The target was the ferredoxin subunit of benzene 1,2-dioxygenase, a small bacterial electron carrier. The site was built mostly from loops, where leucines, prolines and aromatic rings sat among histidines and a few charged residues.

Target sequence: MIEHPVKVAELSELEPGAAVVIPPEVSGHSGPIALFNTDGGFRAVEDLCTHLGASLAKSRVEGNEVDCWLHHGRFCLDTGKATKYPAREQLATFPVEVRGTAVWLLP

The binder was an antibody Fv, with its heavy chain (HC) and light chain (LC) each numbered sequentially.

Starting design: VH: QVQLVQSGAEVKKPGASVKVSCKAFGYTFTTASIHWVRQAPGQGLEWVGWILAFDGDPNYAQKFQGRVTMTRDTSISTAYMELSRLRSDDTAVYYCARNILGKRGFDIWGQGTMVTVSS VL: DIQMTQSPSSVSASVGDRVTIACRASESVYKSLNWYQQRPGKAPQLLIYAASNLASGVPSRFSGSGSGTDFTLTINSLQPEDFATYYCQQIFDTPITFGGGTKLEIK

Modelled complex:
């Protein structure tokens, strides 16, 4: 459970279009979180694809969607909703902010 | 009753190609992906890639990119793996395995197809 | 690529023994780890998924534990049909990789 804002990345460390896995021991969440640097800003979702447990941070992002590297289903990064079969279930999303030079994950 | 049945053993020379088939029975073919995994004699398991039966979209391990092609024919519930420019270290049993979408793991495997590459 | 290292490479044991098999990932795969059993001359069969969940029809003498990089398969009270080779598999990142296998032989 995320109880307080936590710093999860430096802006200089995460290039546009890139992603990183935020470990549970950093975030306080029960599973890994994927943090994406998208054209529309930073987005955070549960990292494990609802289908097979493949990492979404390792998957391709196009626009506001992530395409799971294993099954090619897609999820909306703003809402966590499945947008392309075989993806069906919704991912949890997590608020993020840029504060100074760093990205923070919010409760 | 649910099963995957593969084509028979193949003997090939270096430089040739091989195409292995994997026919599905007892389930709706388009509800799953088909993975290909090989096992060299006396060795462990190596993932080659997979294909989504629904739309035929494949994903290959980078090691095989450029040499492997995976296809399927939904009208006969069959997946195919073709490996080109064979070398002696491609000698292995090639398995197809089902992953039902929404479930984890490879729950049904074909019987395996021995591919021998020798000069 | 994520390297999966199994130990031991082989073990001799008697019916009724308790056996543990270890699997170590070169980087965290969280809980995206499966176990397979392969009897001689047969295709592998799924035993455990998501680190600790028994696949359908698998006897309760099998159990899996661990997360992150270190995982264990335990067989309590070995039966004659358990003499086989066991493989772990990570499904966290492409390519999917397997451990080198652990051969369990009758003593």
């Amino acid at each position: 459970m995320i109880e307080h804002p936590v710093k999860v990345a430096e802006l200089s460390e995460l290039e546009p279009g890139a992603a990183v896995v935020i470990p549970p021991e950093v975030s306080g969440h029960s599973g890994p979180i994927a943090l994406f640097n998208t054209d529309g800003g930073f987005r955070a979702v549960e990292d494990l694809c609802t289908h097979l447990g493949a990492s979404l941070a390792k998957s391709r992002v196009e626009g506001n969607e992530v395409d799971c590297w294993l099954h090619h289903g897609r999820f909306c990064l703003d809402t966590g909703k499945a947008t392309k079969y075989p993806a069906r279930e919704q991912l949890a999303t997590f608020p993020v902010e840029v504060r100074g030079t760093a990205v923070w994950l919010l409760p | 009753q649910v099963q995957l049945v593969q084509s028979g053993a193949e003997v090939k020379k270096p430089g040739a190609s091989v195409k292995v088939s994997c026919k599905a029975f007892g389930y709706t073919f388009t509800t799953a992906s088909i993975h290909w995994v090989r096992q060299a004699p006396g060795q462990g398991l190596e993932w080659v890639g997979w294909i989504l039966a629904f739309d035929g979209d494949p994903n290959y391990a980078q090691k095989f990119q450029g040499r492997v092609t995976m296809t399927r024919d939904t009208s006969i519930s069959t997946a195919y793996m073709e490996l080109s420019r064979l070398r002696s270290d491609d000698t292995a049993v090639y398995y197809c395995a089902r992953n039902i979408l929404g479930k984890r793991g490879f729950d049904i495997w074909g019987q395996g197809t021995m591919v021998t590459v020798s000069s | 690529d994520i390297q999966m290292t199994q130990s031991p490479s082989s073990v001799s044991a008697s019916v009724g023994d308790r056996v543990t098999i270890a699997c170590r990932a070169s980087e965290s795969v969280y809980k995206s780890l499966n176990w397979y059993q392969q009897r001689p001359g047969k295709a592998p069969q799924l035993l455990i998924y998501a680190a600790s969940n028994l696949a359908s029809g698998v006897p309760s003498r099998f159990s899996g534990s661990g997360s992150g990089t270190d995982f264990t398969l335990t067989i309590n009270s070995l039966q004659p049909e358990d003499f086989a080779t066991y493989y772990c598999q990570q499904i966290f990142d492409t390519p999917i990789t397997f451990g080198g296998g652990t051969k369990l032989e009758i003593k």

All structures and binding effects here were computed, not measured in a lab. Each round mutated the parent sequence, meaning the best design so far, and only improvements were carried forward.

In round 1, with HC L52D and HC G105Y, the binder was predicted to hold the target less tightly. HC Leu52 had rested against target Pro86, while HC Gly105 only grazed target Leu52. The variant could not be placed reliably, but either a charge beside proline or a ring replacing glycine could have been costly.

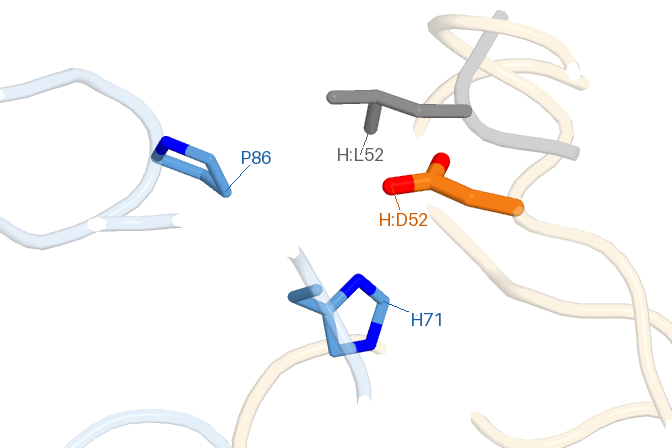
HC L52D near target His71 and Pro86, with the old side chain gray, the new one orange and target residues blue. Each close-up shows one of several predicted models, with close polar atoms joined by dashes; the description keeps to bonds found in a majority of the models.

Round 2's variant, HC L52F with LC Y30H, bound worse in the model. Besides altering the contact with target Pro86, it replaced a tyrosine that lay across target Val21, Pro24 and Pro32. The new contacts were uncertain, though a smaller, more polar histidine may cover that nonpolar patch poorly.

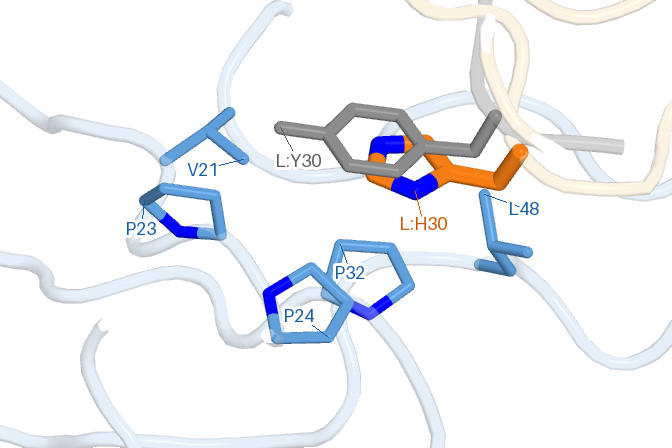
LC Y30H beside target Val21, Pro24 and Pro32.

The short version for round 3, LC Y30L with LC D93I: worse predicted binding. No dependable structure emerged. Leucine stayed nonpolar but lacked tyrosine's broad face, and isoleucine removed a negative charge that had sat against target Lys58.

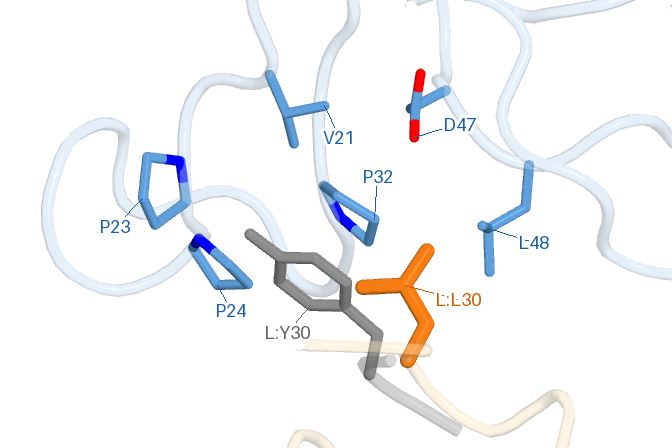
LC Y30L, laid onto the earlier pose, near target Val21, Pro24 and Pro32.

In round 4, predicted binding by the LC Y30L and LC T94Y variant trailed that of the parent sequence. LC Thr94 had touched target Trp69, where tyrosine may be too bulky. With LC Tyr30 also gone and the geometry unresolved, neither mutation could be blamed alone.

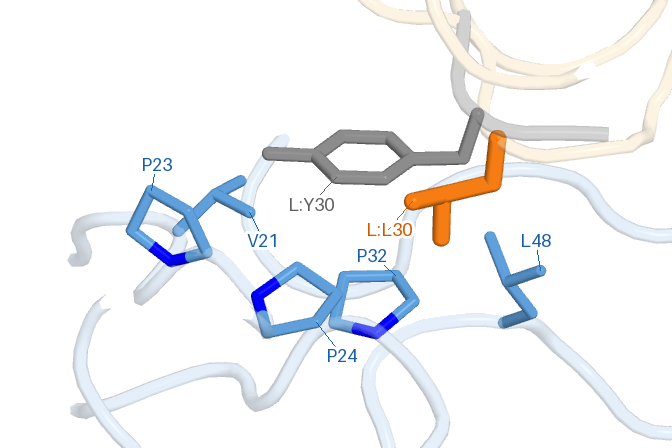
LC Y30L from this variant, overlaid on the earlier pose by target Val21, Pro24 and Pro32.

When HC L101R and LC I91Y were modeled in round 5, the complex was destabilized. HC Leu101 had leaned on target Tyr85 and Pro86, and LC Ile91 on target Leu52 and Leu70. Larger, more polar side chains perhaps suited these greasy surfaces poorly, although their placement was unclear.

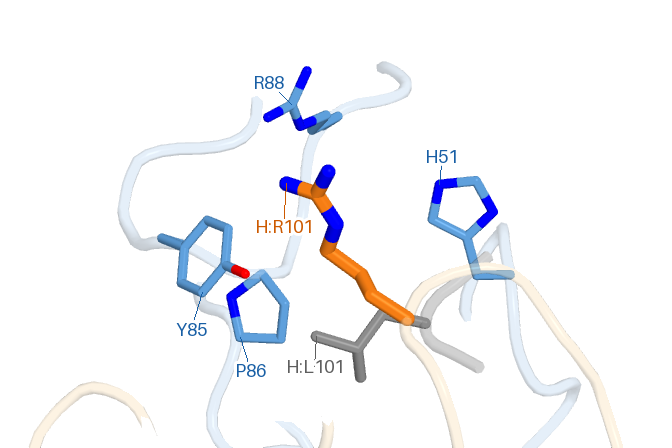
HC L101R near target His51, Tyr85, Pro86 and Arg88.

In round 6, LC I91K alone produced looser predicted binding than the parent sequence. There was no trustworthy pose to inspect, but burying a charge between target Leu52 and Leu70 would be a plausible penalty.

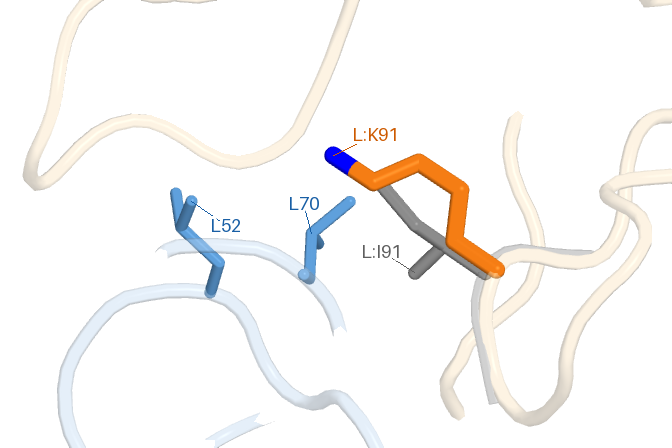
LC I91K beside target Leu52 and Leu70.

With HC L52F and HC D57L in round 7, the modeled binder appeared to hold about as tightly, and the parent sequence stayed. The original residues had met target Pro86 and His72, respectively. Both sites may accept nonpolar replacements, though the pose was doubtful. That hinted that LC Y30H had been the costlier half of round 2.

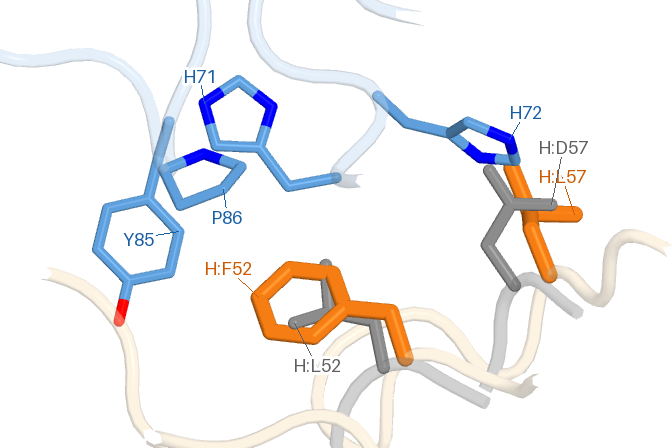
HC L52F and D57L near target His72 and Pro86.

The HC G105K and LC I91V variant of round 8 was predicted to bind worse. Lysine added bulk and charge near target Leu52, while valine shortened a side chain touching target Leu52 and Leu70. Without a reliable structure, the cause remained open.

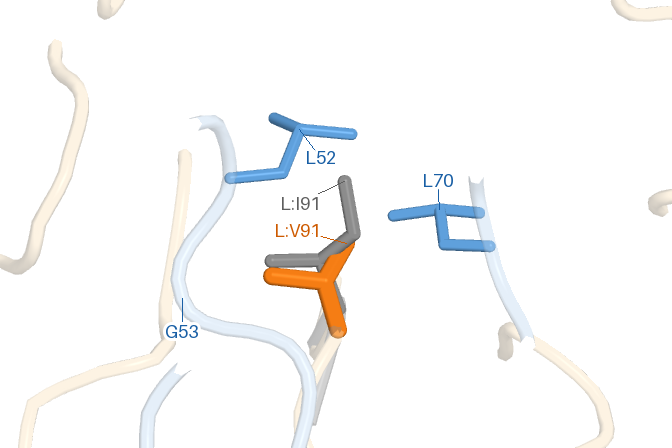
LC I91V near target Leu52, Gly53 and Leu70.

For round 9, HC F54M with LC Y30S, the forecast was weaker binding. Two rings disappeared, one from target Tyr85 and one from the patch around target Pro24. Lost nonpolar coverage was a reasonable explanation, though the new arrangement was uncertain.

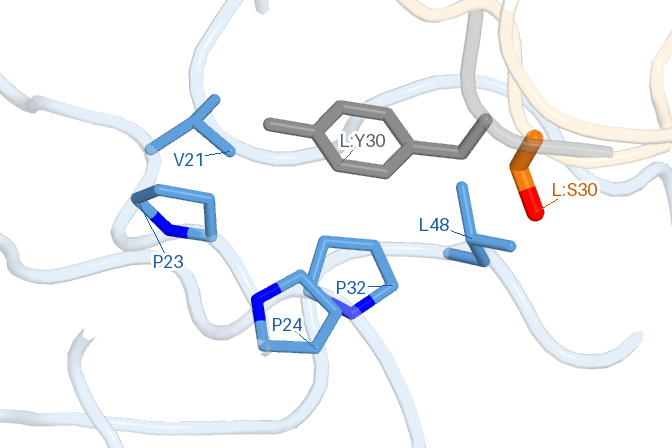
LC Y30S beside target Val21, Pro24 and Pro32.

In round 10, computed binding by the HC R104Q variant surpassed that of the parent sequence. Glutamine kept arginine's contact with target Leu52, and a neutral side chain may be easier to bury there. Elsewhere, HC Trp50 moved its hydrogen bond from the backbone of target Leu70 to that of Trp69, and LC Ile96 settled against the same tryptophan. This variant became the parent sequence.

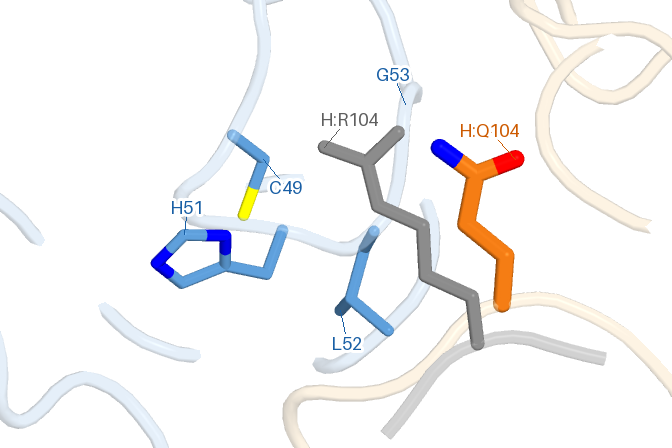
HC R104Q near target His51 and Leu52.

When LC I91P and LC D93I were modeled in round 11, the complex was strongly destabilized. LC Ile91 had by now only brushed the target, while LC Asp93 still met target Lys58. No clear pose resulted, but proline may have distorted the binder's loop as isoleucine removed a useful charge.

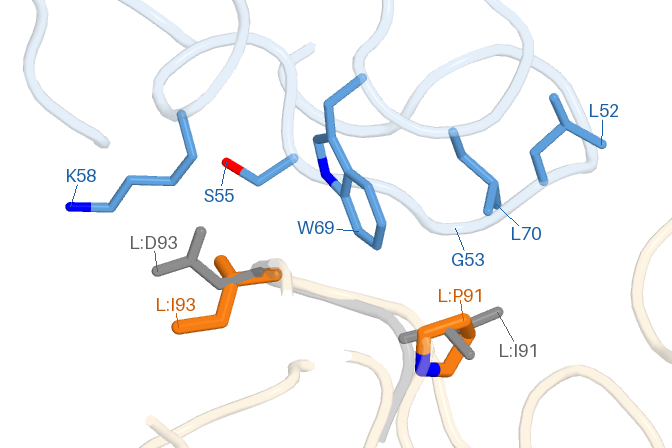
LC I91P and D93I near target Lys58, Trp69 and Leu70.

Round 12's HC N59Q and LC Y30K produced much looser predicted binding. HC Asn59 had hydrogen-bonded to the backbone of target Trp69, a spacing that longer glutamine might miss. Lysine also brought charge to the target's valine and proline patch. The structure was too uncertain to test either idea.

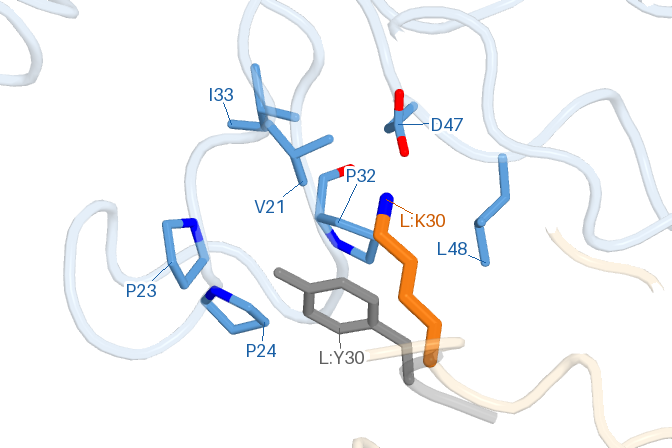
LC Y30K, laid onto the earlier pose, near target Val21, Pro24 and Pro32.

With LC I91G in round 13, the binder was predicted to hold about as tightly, and the mutation was not kept. Glycine retained faint contacts with target Gly53, Ala54, Trp69 and Leu70 but lost Leu52, and LC Tyr30 slipped off target Val21. In this parent sequence, the isoleucine side chain apparently contributed little.

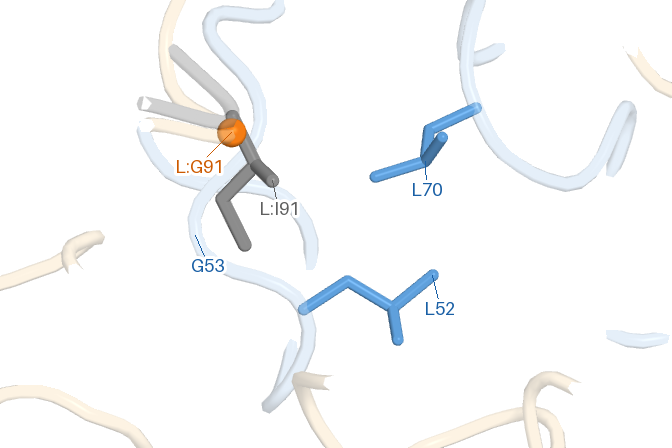
LC I91G beside target Leu52, Gly53 and Leu70.

Round 14's variant, HC T31D with LC F92Y, bound better in the model. LC Tyr92 kept the contacts with target Leu48 and Ser55 and added a hydrogen bond to target Asp47, presumably through its new hydroxyl. It lost a backbone hydrogen bond to target Trp69, and both it and LC Tyr30 eased off target Val21.

HC Asp31, like the threonine before it, only skimmed target Tyr85, while HC Asp55 gained a salt bridge to target Lys84. The hydroxyl was an appealing explanation, but neither mutation was tested alone. Both were carried forward.

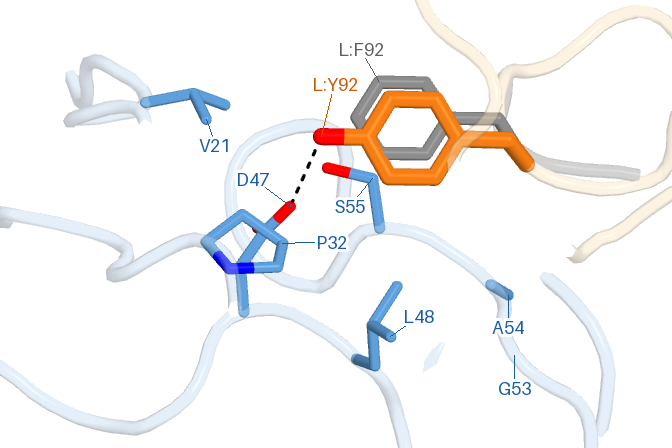
LC F92Y near target Asp47, Leu48 and Ser55.

The short version for round 15, LC S32F: far worse predicted binding. Serine had nestled against target Gly53 and hydrogen-bonded to its backbone. Phenylalanine could not make that bond and probably crowded the spot, though the variant had no convincing pose.

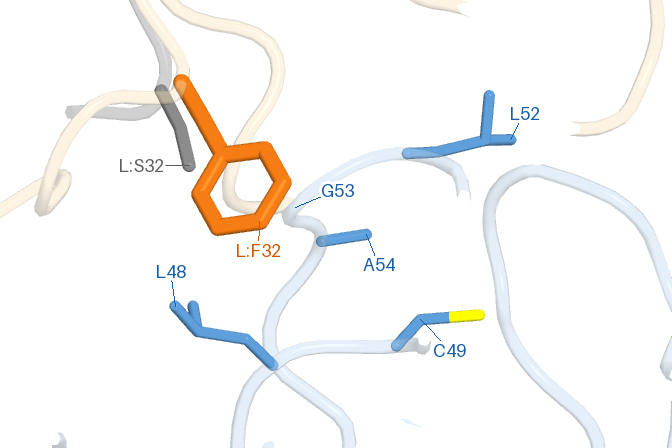
LC S32F, overlaid on the earlier pose, near target Leu52, Gly53 and Ala54.

In round 16, predicted binding with HC F54M and LC Y92N fell far behind that of the parent sequence. One ring had rested on target Tyr85, the other on target Asp47, Leu48 and Ser55. The new contacts were unresolved, but asparagine was probably too short to stand in for tyrosine, and methionine lacked a flat face.

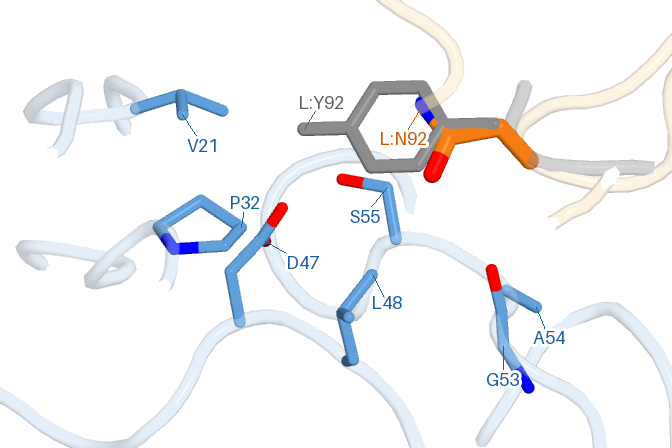
LC Y92N, laid onto the earlier pose, near target Asp47, Leu48 and Ser55.

When HC G102D and LC T94S were modeled in round 17, the complex was stabilized, and both were kept. HC position 102 still only grazed target His51 and Leu52, and LC position 94 still met target Trp69, so their own contacts did not explain the gain.

The effect may have been indirect. LC Tyr30 regained target Val21, and the backbone of LC Tyr92 bonded to target Trp69 again. Meanwhile, HC Asp55 lost its salt bridge and HC Leu101 left target Tyr85.

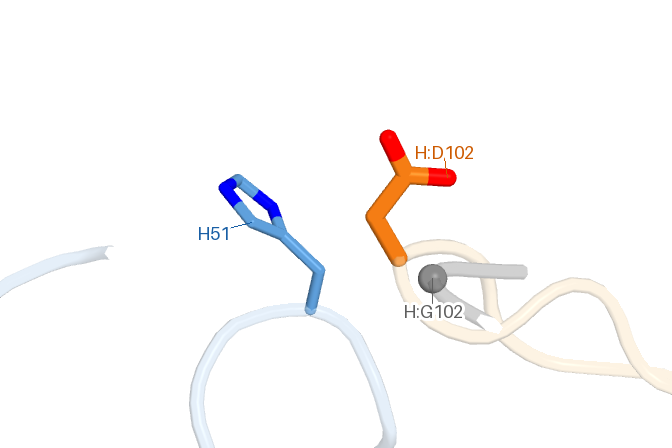
HC G102D beside target His51.

In round 18, HC D57A produced roughly equivalent predicted binding and was not adopted. Aspartate had lain against target His72, whereas alanine made no lasting contact, suggesting that this interaction was dispensable.

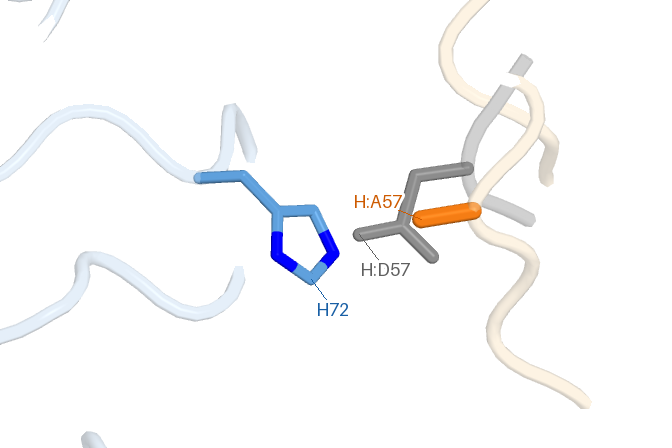
HC D57A beside target His72.

The best design overall was the round 17 variant, carrying HC T31D, G102D and R104Q with LC F92Y and T94S. It was predicted to bind far better than the start. Its confidently modeled interface also showed a hydrogen bond from HC Asp31 to target Tyr85, and salt bridges from LC Glu27 and Asp93 to target Lys58.

Final design: VH: QVQLVQSGAEVKKPGASVKVSCKAFGYTFTDASIHWVRQAPGQGLEWVGWILAFDGDPNYAQKFQGRVTMTRDTSISTAYMELSRLRSDDTAVYYCARNILDKQGFDIWGQGTMVTVSS VL: DIQMTQSPSSVSASVGDRVTIACRASESVYKSLNWYQQRPGKAPQLLIYAASNLASGVPSRFSGSGSGTDFTLTINSLQPEDFATYYCQQIYDSPITFGGGTKLEIK

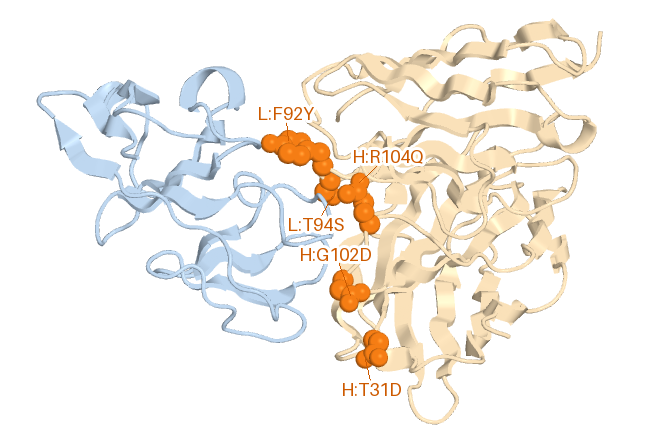
The final complex, with the target pale blue, the binder pale orange and side chains that differ from the start as orange spheres.

For this target, the predictions favored aromatic coverage: LC Tyr30 over the valine and proline patch, LC Tyr92 reaching target Asp47, HC Phe54 on target Tyr85, and the unvaried HC Trp50 across target Leu70, His71 and His72. Nonpolar side chains at HC 52 and 101 suited target Pro86. Close approaches favored small serines at LC 32 and 94, neutral glutamine at HC 104 outdid arginine beside target Leu52, and acidic LC residues complemented target Lys58.

HC 57 was forgiving, and LC 91 tolerated glycine, although variants with lysine, tyrosine, valine or proline there all fared worse, mostly alongside a second mutation. The clearest predicted things to avoid were bulk at LC 32 and positive charge beside the target's leucines. Paired mutations also argued against giving up the tyrosines at LC 30 and 92.